# Replacements in a minibinder against a DUF4468 domain-containing protein

The target was a DUF4468 domain-containing protein from Epilithonimonas, or possibly one domain of it: MKIKILILLVFVIQLFQSQNIEKIEFEHSNSIITGKGIKITIAPIRNNTKGKAKLAINKDGEEYTLRISREKFVNISNAIQKIKNDTIAVLDSYFDVSSSSITTNDNQQNKKSYYATHLTKNSQYCEKQKDFWYAAKLIIEAAKLRMEDLIGY

The starting design was an 84-residue minibinder: SKRTIIELKILVDIYKRKGSELYEPAKKTYEAAQYADELIKRGRKEDVIYGKRLMKKVIFNRNVLIHNLNQKDKDELERLAEEN

Co-folded model of the target and the binder:
């Protein structure tokens, strides 16, 4: 066995051990004036051979659950991974605007968080927020809601 | 919560020392946390509702402020917060 082949195999194995998202938490809080909010948790269903995931939704205290396909879970995960991790530009001093976060946990127990403030219709065209907007849109639509239900808070 | 207020006080000091543009957001967040705690302690229904909503925003901002720390400063924050 040649040592170069072993090194290559270790490198390939490490690529396959890269982060696989196992849990997604989306949280959106409207302005402090209305106090309305939504929380969505997405995780693969344990022992599901088709790889389906469960969404747990709490919208203003109303709770329900849904199941989504593995493909939809992967699409959401890929959209989240495109979000640039520059949160300094989204933290502003206005307390009367909305706050949104996406938190992921991977199979290696690494936690990543993504933040946005003041999501509006224009966020989809904003270079700093468009990727967060798109990931949020996929999550909201998977929950059988519309982005208007999010940004109209 | 007292832990959140303690953490924010430490965050203000860290960002002030670093000369960061996050100093002013940290300071305003700390002041908002103190005000939210005061409203909740007043106990009037409307004050408690508003104070709890404000505290949710404070916690969001604290999480963003912690997220922007390097690992050394995150460890310092945890150590100092445990000392209180």
């Amino acid at each position: 066995m040649k040592i170069k082949i072993l090194i290559l195999l270790v490198f390939v194995i490490q690529l396959f051990q890269s982060q696989n998202i196992e849990k997604i938490e989306f949280e959106h809080s409207n302005s402090i004036i209305t106090g309305k909010g939504i929380k969505i948790t997405i995780a693969p269903i344990r022992n599901n051979t088709k790889g389906k995931a469960k969404l747990a939704i709490n919208k203003d205290g109303e709770e329900y659950t849904l199941r989504i396909s593995r493909e939809k879970f992967v699409n959401i995960s890929n959209a989240i991974q495109k979000i640039k991790n520059d949160t300094i530009a989204v933290l502003d001093s206005y307390f009367d605007v909305s706050s949104s976060s996406i938190t992921t946990n991977d199979n290696q127990q690494n936690k990543k968080s993504y933040y946005a403030t003041h999501l509006t219709k224009n966020s989809q065209y904003c270079e700093k927020q468009k990727d967060f907007w798109y990931a949020a849109k996929l999550i909201i639509e998977a929950a059988k809601l519309r982005m208007e239900d999010l940004i109209g808070y | 919560s007292k832990r959140t207020i303690i953490e924010l006080k430490i965050l203000v000091d860290i960002y002030k020392r670093k000369g960061s543009e996050l100093y002013e957001p940290a300071k305003k967040t700390y002041e908002a946390a103190q005000y939210a705690d005061e409203l909740i302690k007043r106990g009037r229904k409307e004050d408690v509702i508003y104070g709890k909503r404000l505290m949710k925003k404070v916690i969001f901002n604290r999480n963003v402020l912690i997220h922007n720390l390097n690992q050394k400063d995150k460890d310092e924050l945890e150590r100092l917060a445990e000392e209180n």

The site on the target combined loops bearing I32 and F95, a helix bearing L91, and strands bearing S99 and Y115. The binder met it mainly with helix 3, supported by helix 2. All structures and binding changes described here were computed predictions, and none was measured. Each candidate was made from the working design, the best found up to that point, and compared with it.

## L65→T and H67→R

In binder helix 3, L65 rested against target L91, while H67 hydrogen-bonded to target N85 and touched Y115. The variant carrying L65→T and H67→R was predicted to bind less tightly than the working design and was set aside.

R67 kept the histidine's partners and added a bond to the backbone of target S113, but T65 only grazed L91. The small, polar threonine may have lost more than the arginine gained, although their effects were not separated.

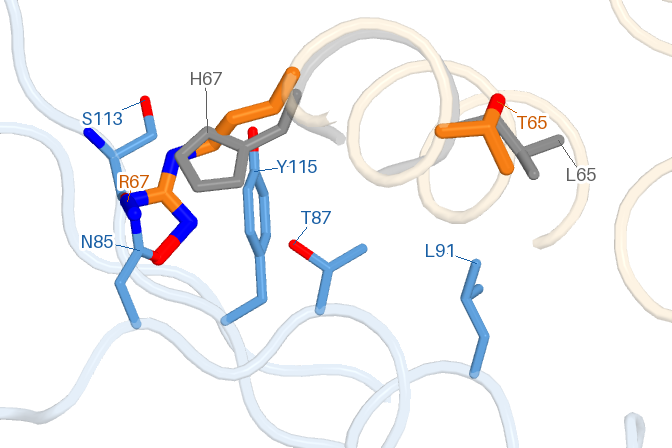
H67→R and L65→T, with old side chains in gray, new ones in orange, and target residues including N85, L91, S113 and Y115 in blue. Each close-up shows one of several predicted models, with close polar atoms joined by dashes; the description keeps to bonds found in a majority of the models.

## Y50→I and K57→F

Earlier in helix 3, Y50 lay against target I32, while K57 touched target F95 and hydrogen-bonded to S99. Following Y50→I and K57→F, predicted binding weakened, and neither was kept.

I50 scarcely reached target I32. F57 spread over the target's S29 to I32 stretch, F95 and S99, but its ring could not replace the lysine's hydrogen bond. Either loss could have contributed.

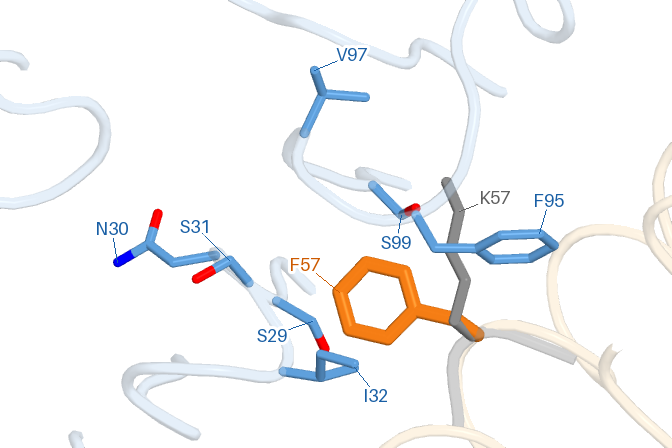
K57→F with target S29, N30, I32, F95 and S99.

## N61→R

Binder N61, midway along helix 3, touched target L91. In the prediction, the N61→R variant seemed to bind far more strongly, and it became the working design.

R61 lay against target L91 and F95 and hydrogen-bonded to the backbone of L91, S93 and Y94, as well as to the S93 side chain. Binder K57 also gained bonds to target S29 and N30. Arginine probably suited this spot because its long stem could lie along hydrophobic residues while its guanidinium group donated bonds to exposed backbone oxygens.

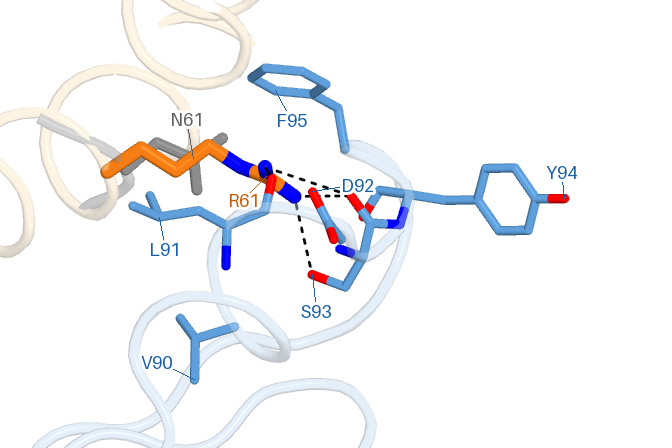
N61→R with target L91, S93, Y94 and F95.

## P25→V and F60→L

P25 in binder helix 2 contacted target L91, and F60 in helix 3 covered target V90, S99, S100, Y115 and T117. With P25→V and F60→L, the binder was expected to bind far less tightly, and the pair was dropped.

The candidate could not be placed reliably on the target, so its contacts were unknown. Losing the broad aromatic ring was a plausible cause, but the proline replacement could not be excluded.

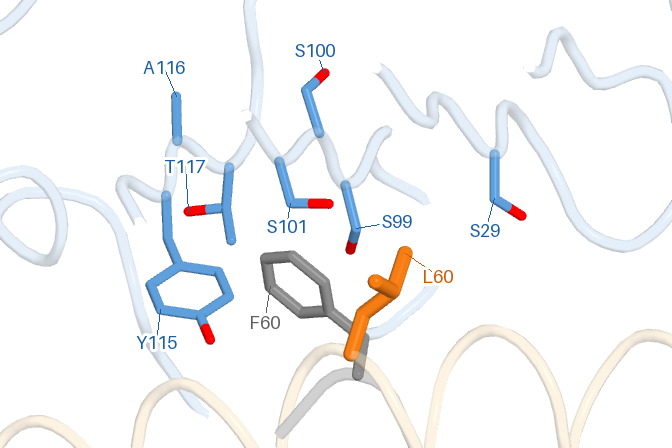
F60→L with target S99, S100, Y115 and T117.

## L54→I

L54 in binder helix 3 leaned on target F95. Against the working design, L54→I came out worse in predicted binding, so leucine stayed.

I54 only brushed target I32 and F95, and bonds from binder K57 to target S29 and from binder R61 to the S93 backbone were lost. Isoleucine is as hydrophobic as leucine but branches nearer the backbone, which suggested that shape mattered here.

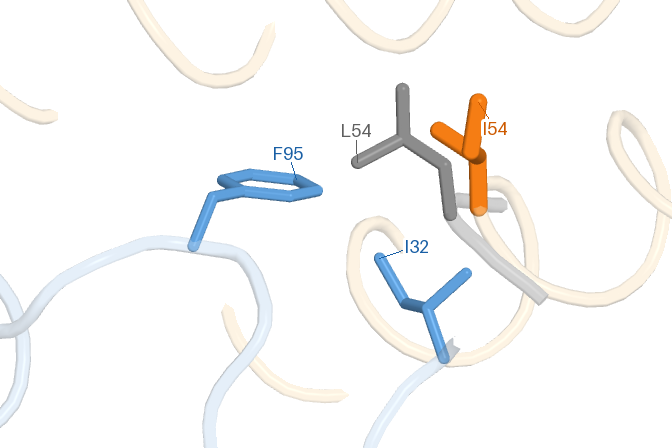
L54→I with target I32 and F95.

## R61→W

Binder R61 bonded to target L91, S93 and Y94 and lay against F95. The prediction marked R61→W as a probable large impairment, and arginine was retained.

W61 contacted target Y94 and F95 and kept the Y94 backbone bond, but those to L91 and S93 disappeared. Binder P25 also moved from target L91 to Y94. The rigid indole apparently could not reproduce the spread of hydrogen bonds that arginine offered.

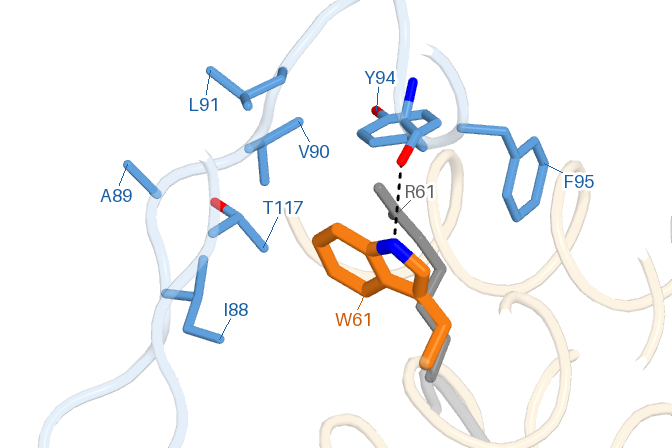
R61→W with target L91, Y94 and F95.

## L54→A and L65→N

These helix 3 leucines touched target F95 and L91, respectively. The variant with L54→A and L65→N was predicted to bind far less tightly than the working design and was discarded.

A54 hardly reached target I32 or F95, and N65 held no lasting contact. Binder V58 now met F95, but that probably could not offset the loss of hydrophobic surface at both positions.

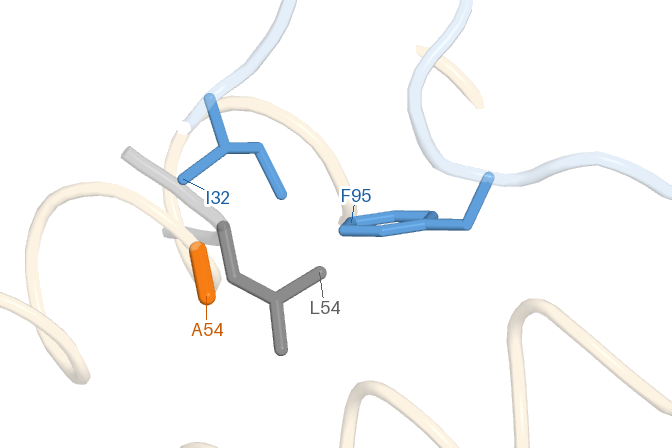
L54→A with target I32 and F95.

## L65→F

Binder L65 sat against target L91. Following L65→F alone, modelled binding was weaker, and the working design stood.

F65 found no stable partner, although binder T29 gained contact with target F95. Hydrophobicity alone seemed insufficient, perhaps because the flat ring fitted beside L91 less well than leucine did.

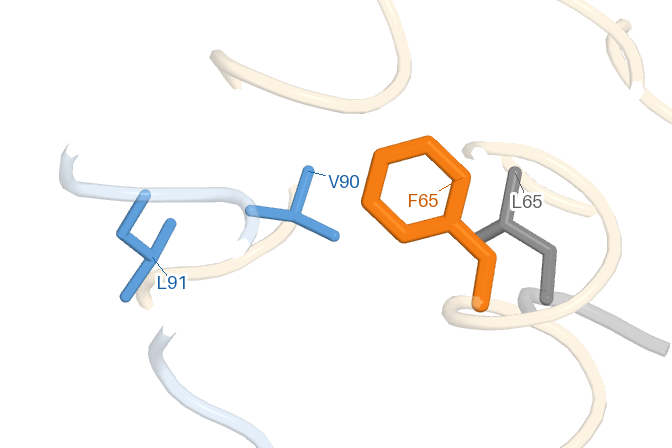
L65→F with target V90 and L91.

## H67→Q and N68→E

Farther along helix 3, H67 now touched target S113 and Y115, while N68 touched and hydrogen-bonded to target T87. The variant with H67→Q and N68→E appeared to bind more strongly in the prediction, and both replacements were carried forward.

Q67 bonded to the backbone of target S113, E68 preserved the T87 contacts, and the backbone of binder N63 gained a bond to target Y115. The added hydrogen bonding may have helped, but neither replacement could be credited alone.

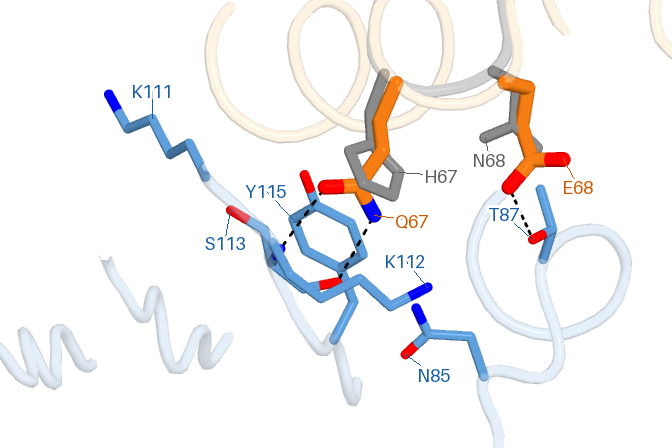
H67→Q and N68→E with target N85, T87, S113 and Y115.

## K57→L and R61→V

Binder K57 bonded to target S29, N30, V97 and S99, and binder R61 to target L91, S93 and Y94. With K57→L and R61→V, binding was expected to be far weaker, and the candidate was rejected.

No dependable arrangement of the complex emerged. Neither new side chain could form hydrogen bonds, so the binder had presumably lost its polar hold on the target's loops.

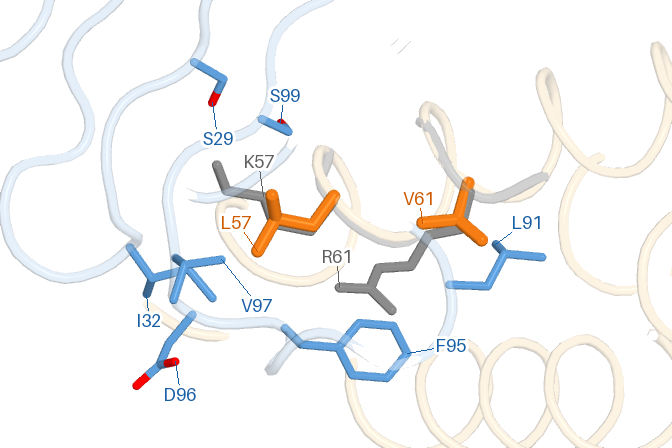
K57→L and R61→V laid onto the earlier design's pose, with target S29, I32, L91, F95 and S99.

## E21→H and T29→P

E21, in a binder loop, contacted target I88, while T29 in binder helix 2 only grazed target F95. Relative to the working design, E21→H with T29→P gave better computed binding, and this candidate took its place.

H21 stayed against target I88, and P29 settled onto F95. Binder L22 gained contact with target T87, binder V58 met F95, and binder K28 formed a salt bridge with target D92, although binder R61 and N63 lost their bonds to L91 and Y115, respectively. Closer packing around F95, or removal of a negative charge near this face of the target, might have explained the joint gain.

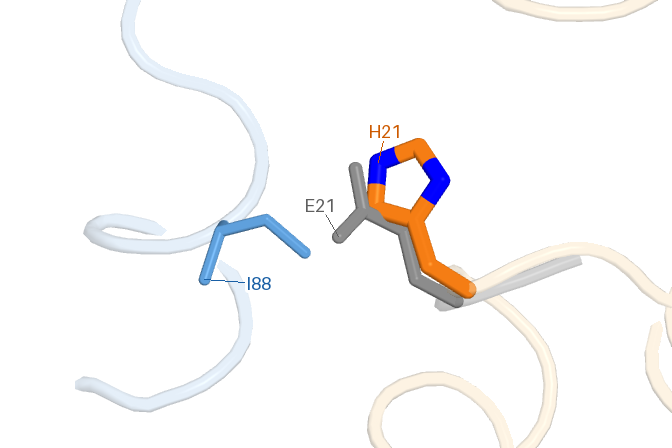
E21→H with target I88.

## L54→T and L65→W

Binder L54 now touched both I32 and F95 of the target, and L65 still met target L91. Together, L54→T and L65→W were computed to be a probable severe impairment and were not adopted.

The binder's placement was too uncertain for contacts to be read. The result agreed with earlier signs that position 54 disfavored branching near the backbone and position 65 disfavored an aromatic ring.

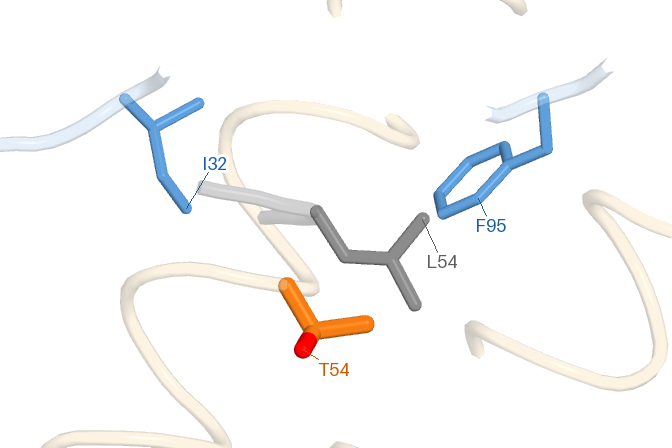
L54→T with target I32 and F95.

## F60→P and Q67→E

Binder F60 covered target V90 and the strand surface around S99 and Y115, while Q67 bonded to the backbone of target S113. The variant with F60→P and Q67→E was predicted to bind much less tightly, leaving the working design unchanged.

P60 touched only target Y115, and E67 made faint contacts without the S113 bond. Proline removed a broad packing surface and may have strained helix 3, while charged glutamate lacked glutamine's hydrogen-bond donor.

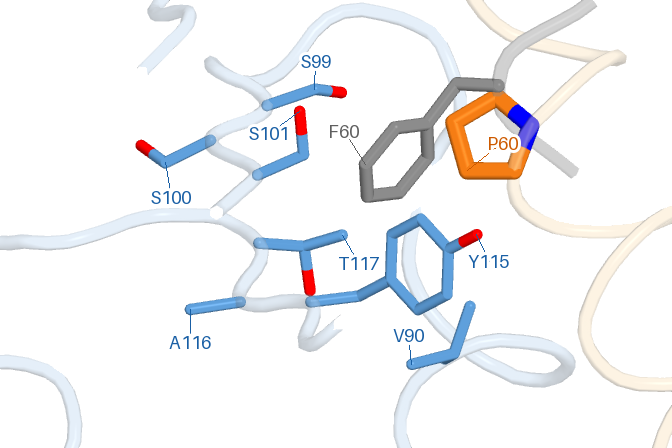
F60→P with target V90, S99, S100, Y115 and T117.

## R61→N and E68→N

Binder R61 bonded to target S93 and Y94, and E68 to target T87 and Y115. Following R61→N and E68→N, which restored the starting residues, predicted binding fell sharply, and the candidate was dropped.

N61 merely touched target F95, and N68 kept T87 but lost Y115. The salt bridge from binder K28 to target D92 also vanished. Given the earlier effect of N61→R alone, losing arginine probably accounted for much of the decline.

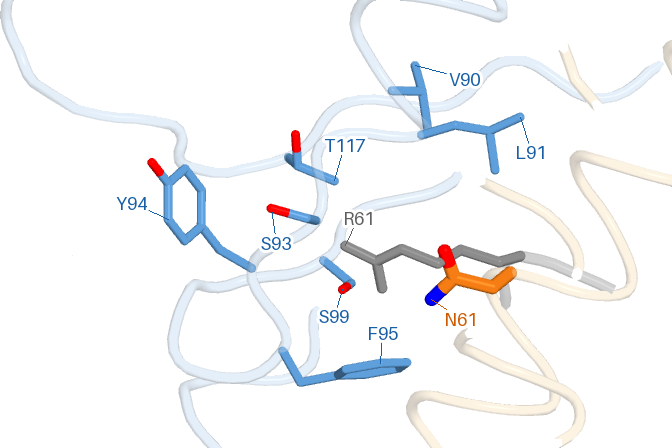
R61→N with target L91, S93, Y94 and F95.

## K57→R and L65→V

Binder K57 bonded to the side chains of target S29 and S99 and to nearby backbone, while L65 contacted target L91. As modelled, the variant with K57→R and L65→V seemed to bind less strongly, and it was not kept.

R57 retained much of the bonding but lost target S99. V65 still touched L91, and binder E68 lost its bond to target Y115. Lysine may have fitted between the serines better, though the shorter valine could also have contributed.

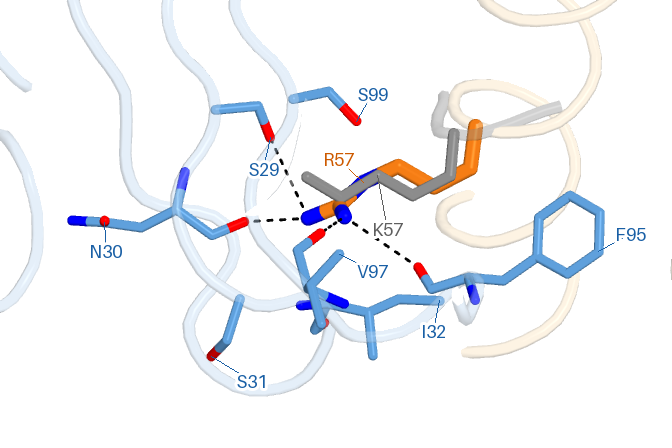
K57→R with target S29, N30, F95, V97 and S99.

## L22→F and L65→A

L22 in binder helix 2 rested on target T87 and I88, and L65 on target L91. With L22→F and L65→A, the binder was expected to bind much less tightly, so both leucines remained.

Neither new residue kept a consistent contact, and binder H21 and K28 lost their hold on target I88 and D92, respectively. A bulkier residue at one position and a smaller one at the other probably loosened the fit along the target's helix.

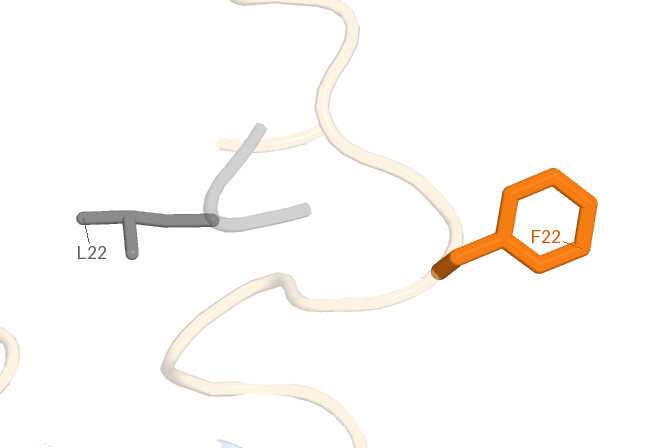
L22→F with the old binder laid onto the new pose and no target residue close enough to be drawn.

## L22→T

Binder L22, the partner of target T87 and I88, was next replaced alone. Compared with the working design, L22→T was worse in predicted binding and was set aside.

T22 did not stay in touch with the target, and neighboring H21 lost target I88. Like the phenylalanine variant, this suggested that leucine's size and shape helped seat this part of the binder.

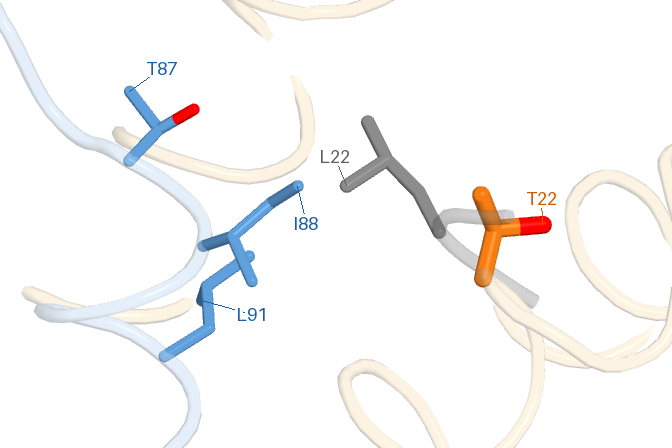
L22→T with target T87, I88 and L91.

## The design with E21→H, T29→P, N61→R, H67→Q and N68→E

The best design overall carried these five replacements and was predicted to bind far more tightly than the start, with a confidently modelled interface.

Its sequence was: SKRTIIELKILVDIYKRKGSHLYEPAKKPYEAAQYADELIKRGRKEDVIYGKRLMKKVIFRRNVLIQELNQKDKDELERLAEEN

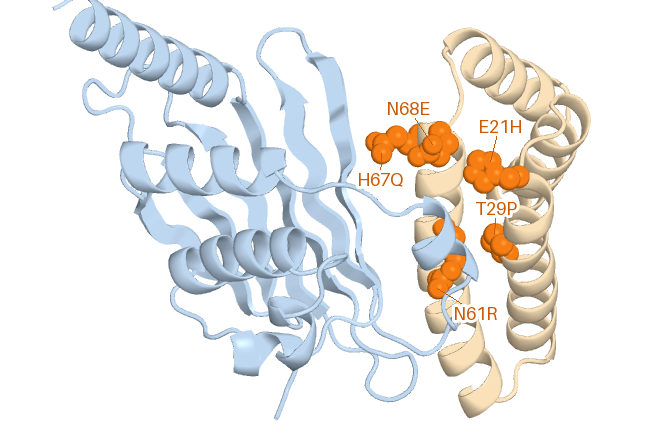
The whole final complex, with the target in pale blue, the binder in pale orange and side chains that differ from the start as orange spheres.

## What the target asked of a binder

The predictions favored long hydrogen-bond donors at the center of helix 3. Binder R61, the only replacement to show a gain on its own, engaged target S93 and Y94, while binder K57 linked target S29, N30, V97 and S99. Around them, the favored packing came from aromatic F60 on the target's strands and from leucines at binder positions 22, 54 and 65, facing target T87 and I88, I32 and F95, and L91, respectively.

At the edges, the evidence came from pairs. Binder Q67 and E68 supplied polar bonds to target S113, T87 and Y115, while binder H21 and P29 met target I88 and F95.

The predictions argued against asparagine or tryptophan at binder position 61, and against changing the size or branching of those leucines. Candidates that replaced binder K57 or F60 also fared worse, though always alongside another change. Overall, the predictions favored side chains of matching reach and shape over those that merely preserved charge or hydrophobicity.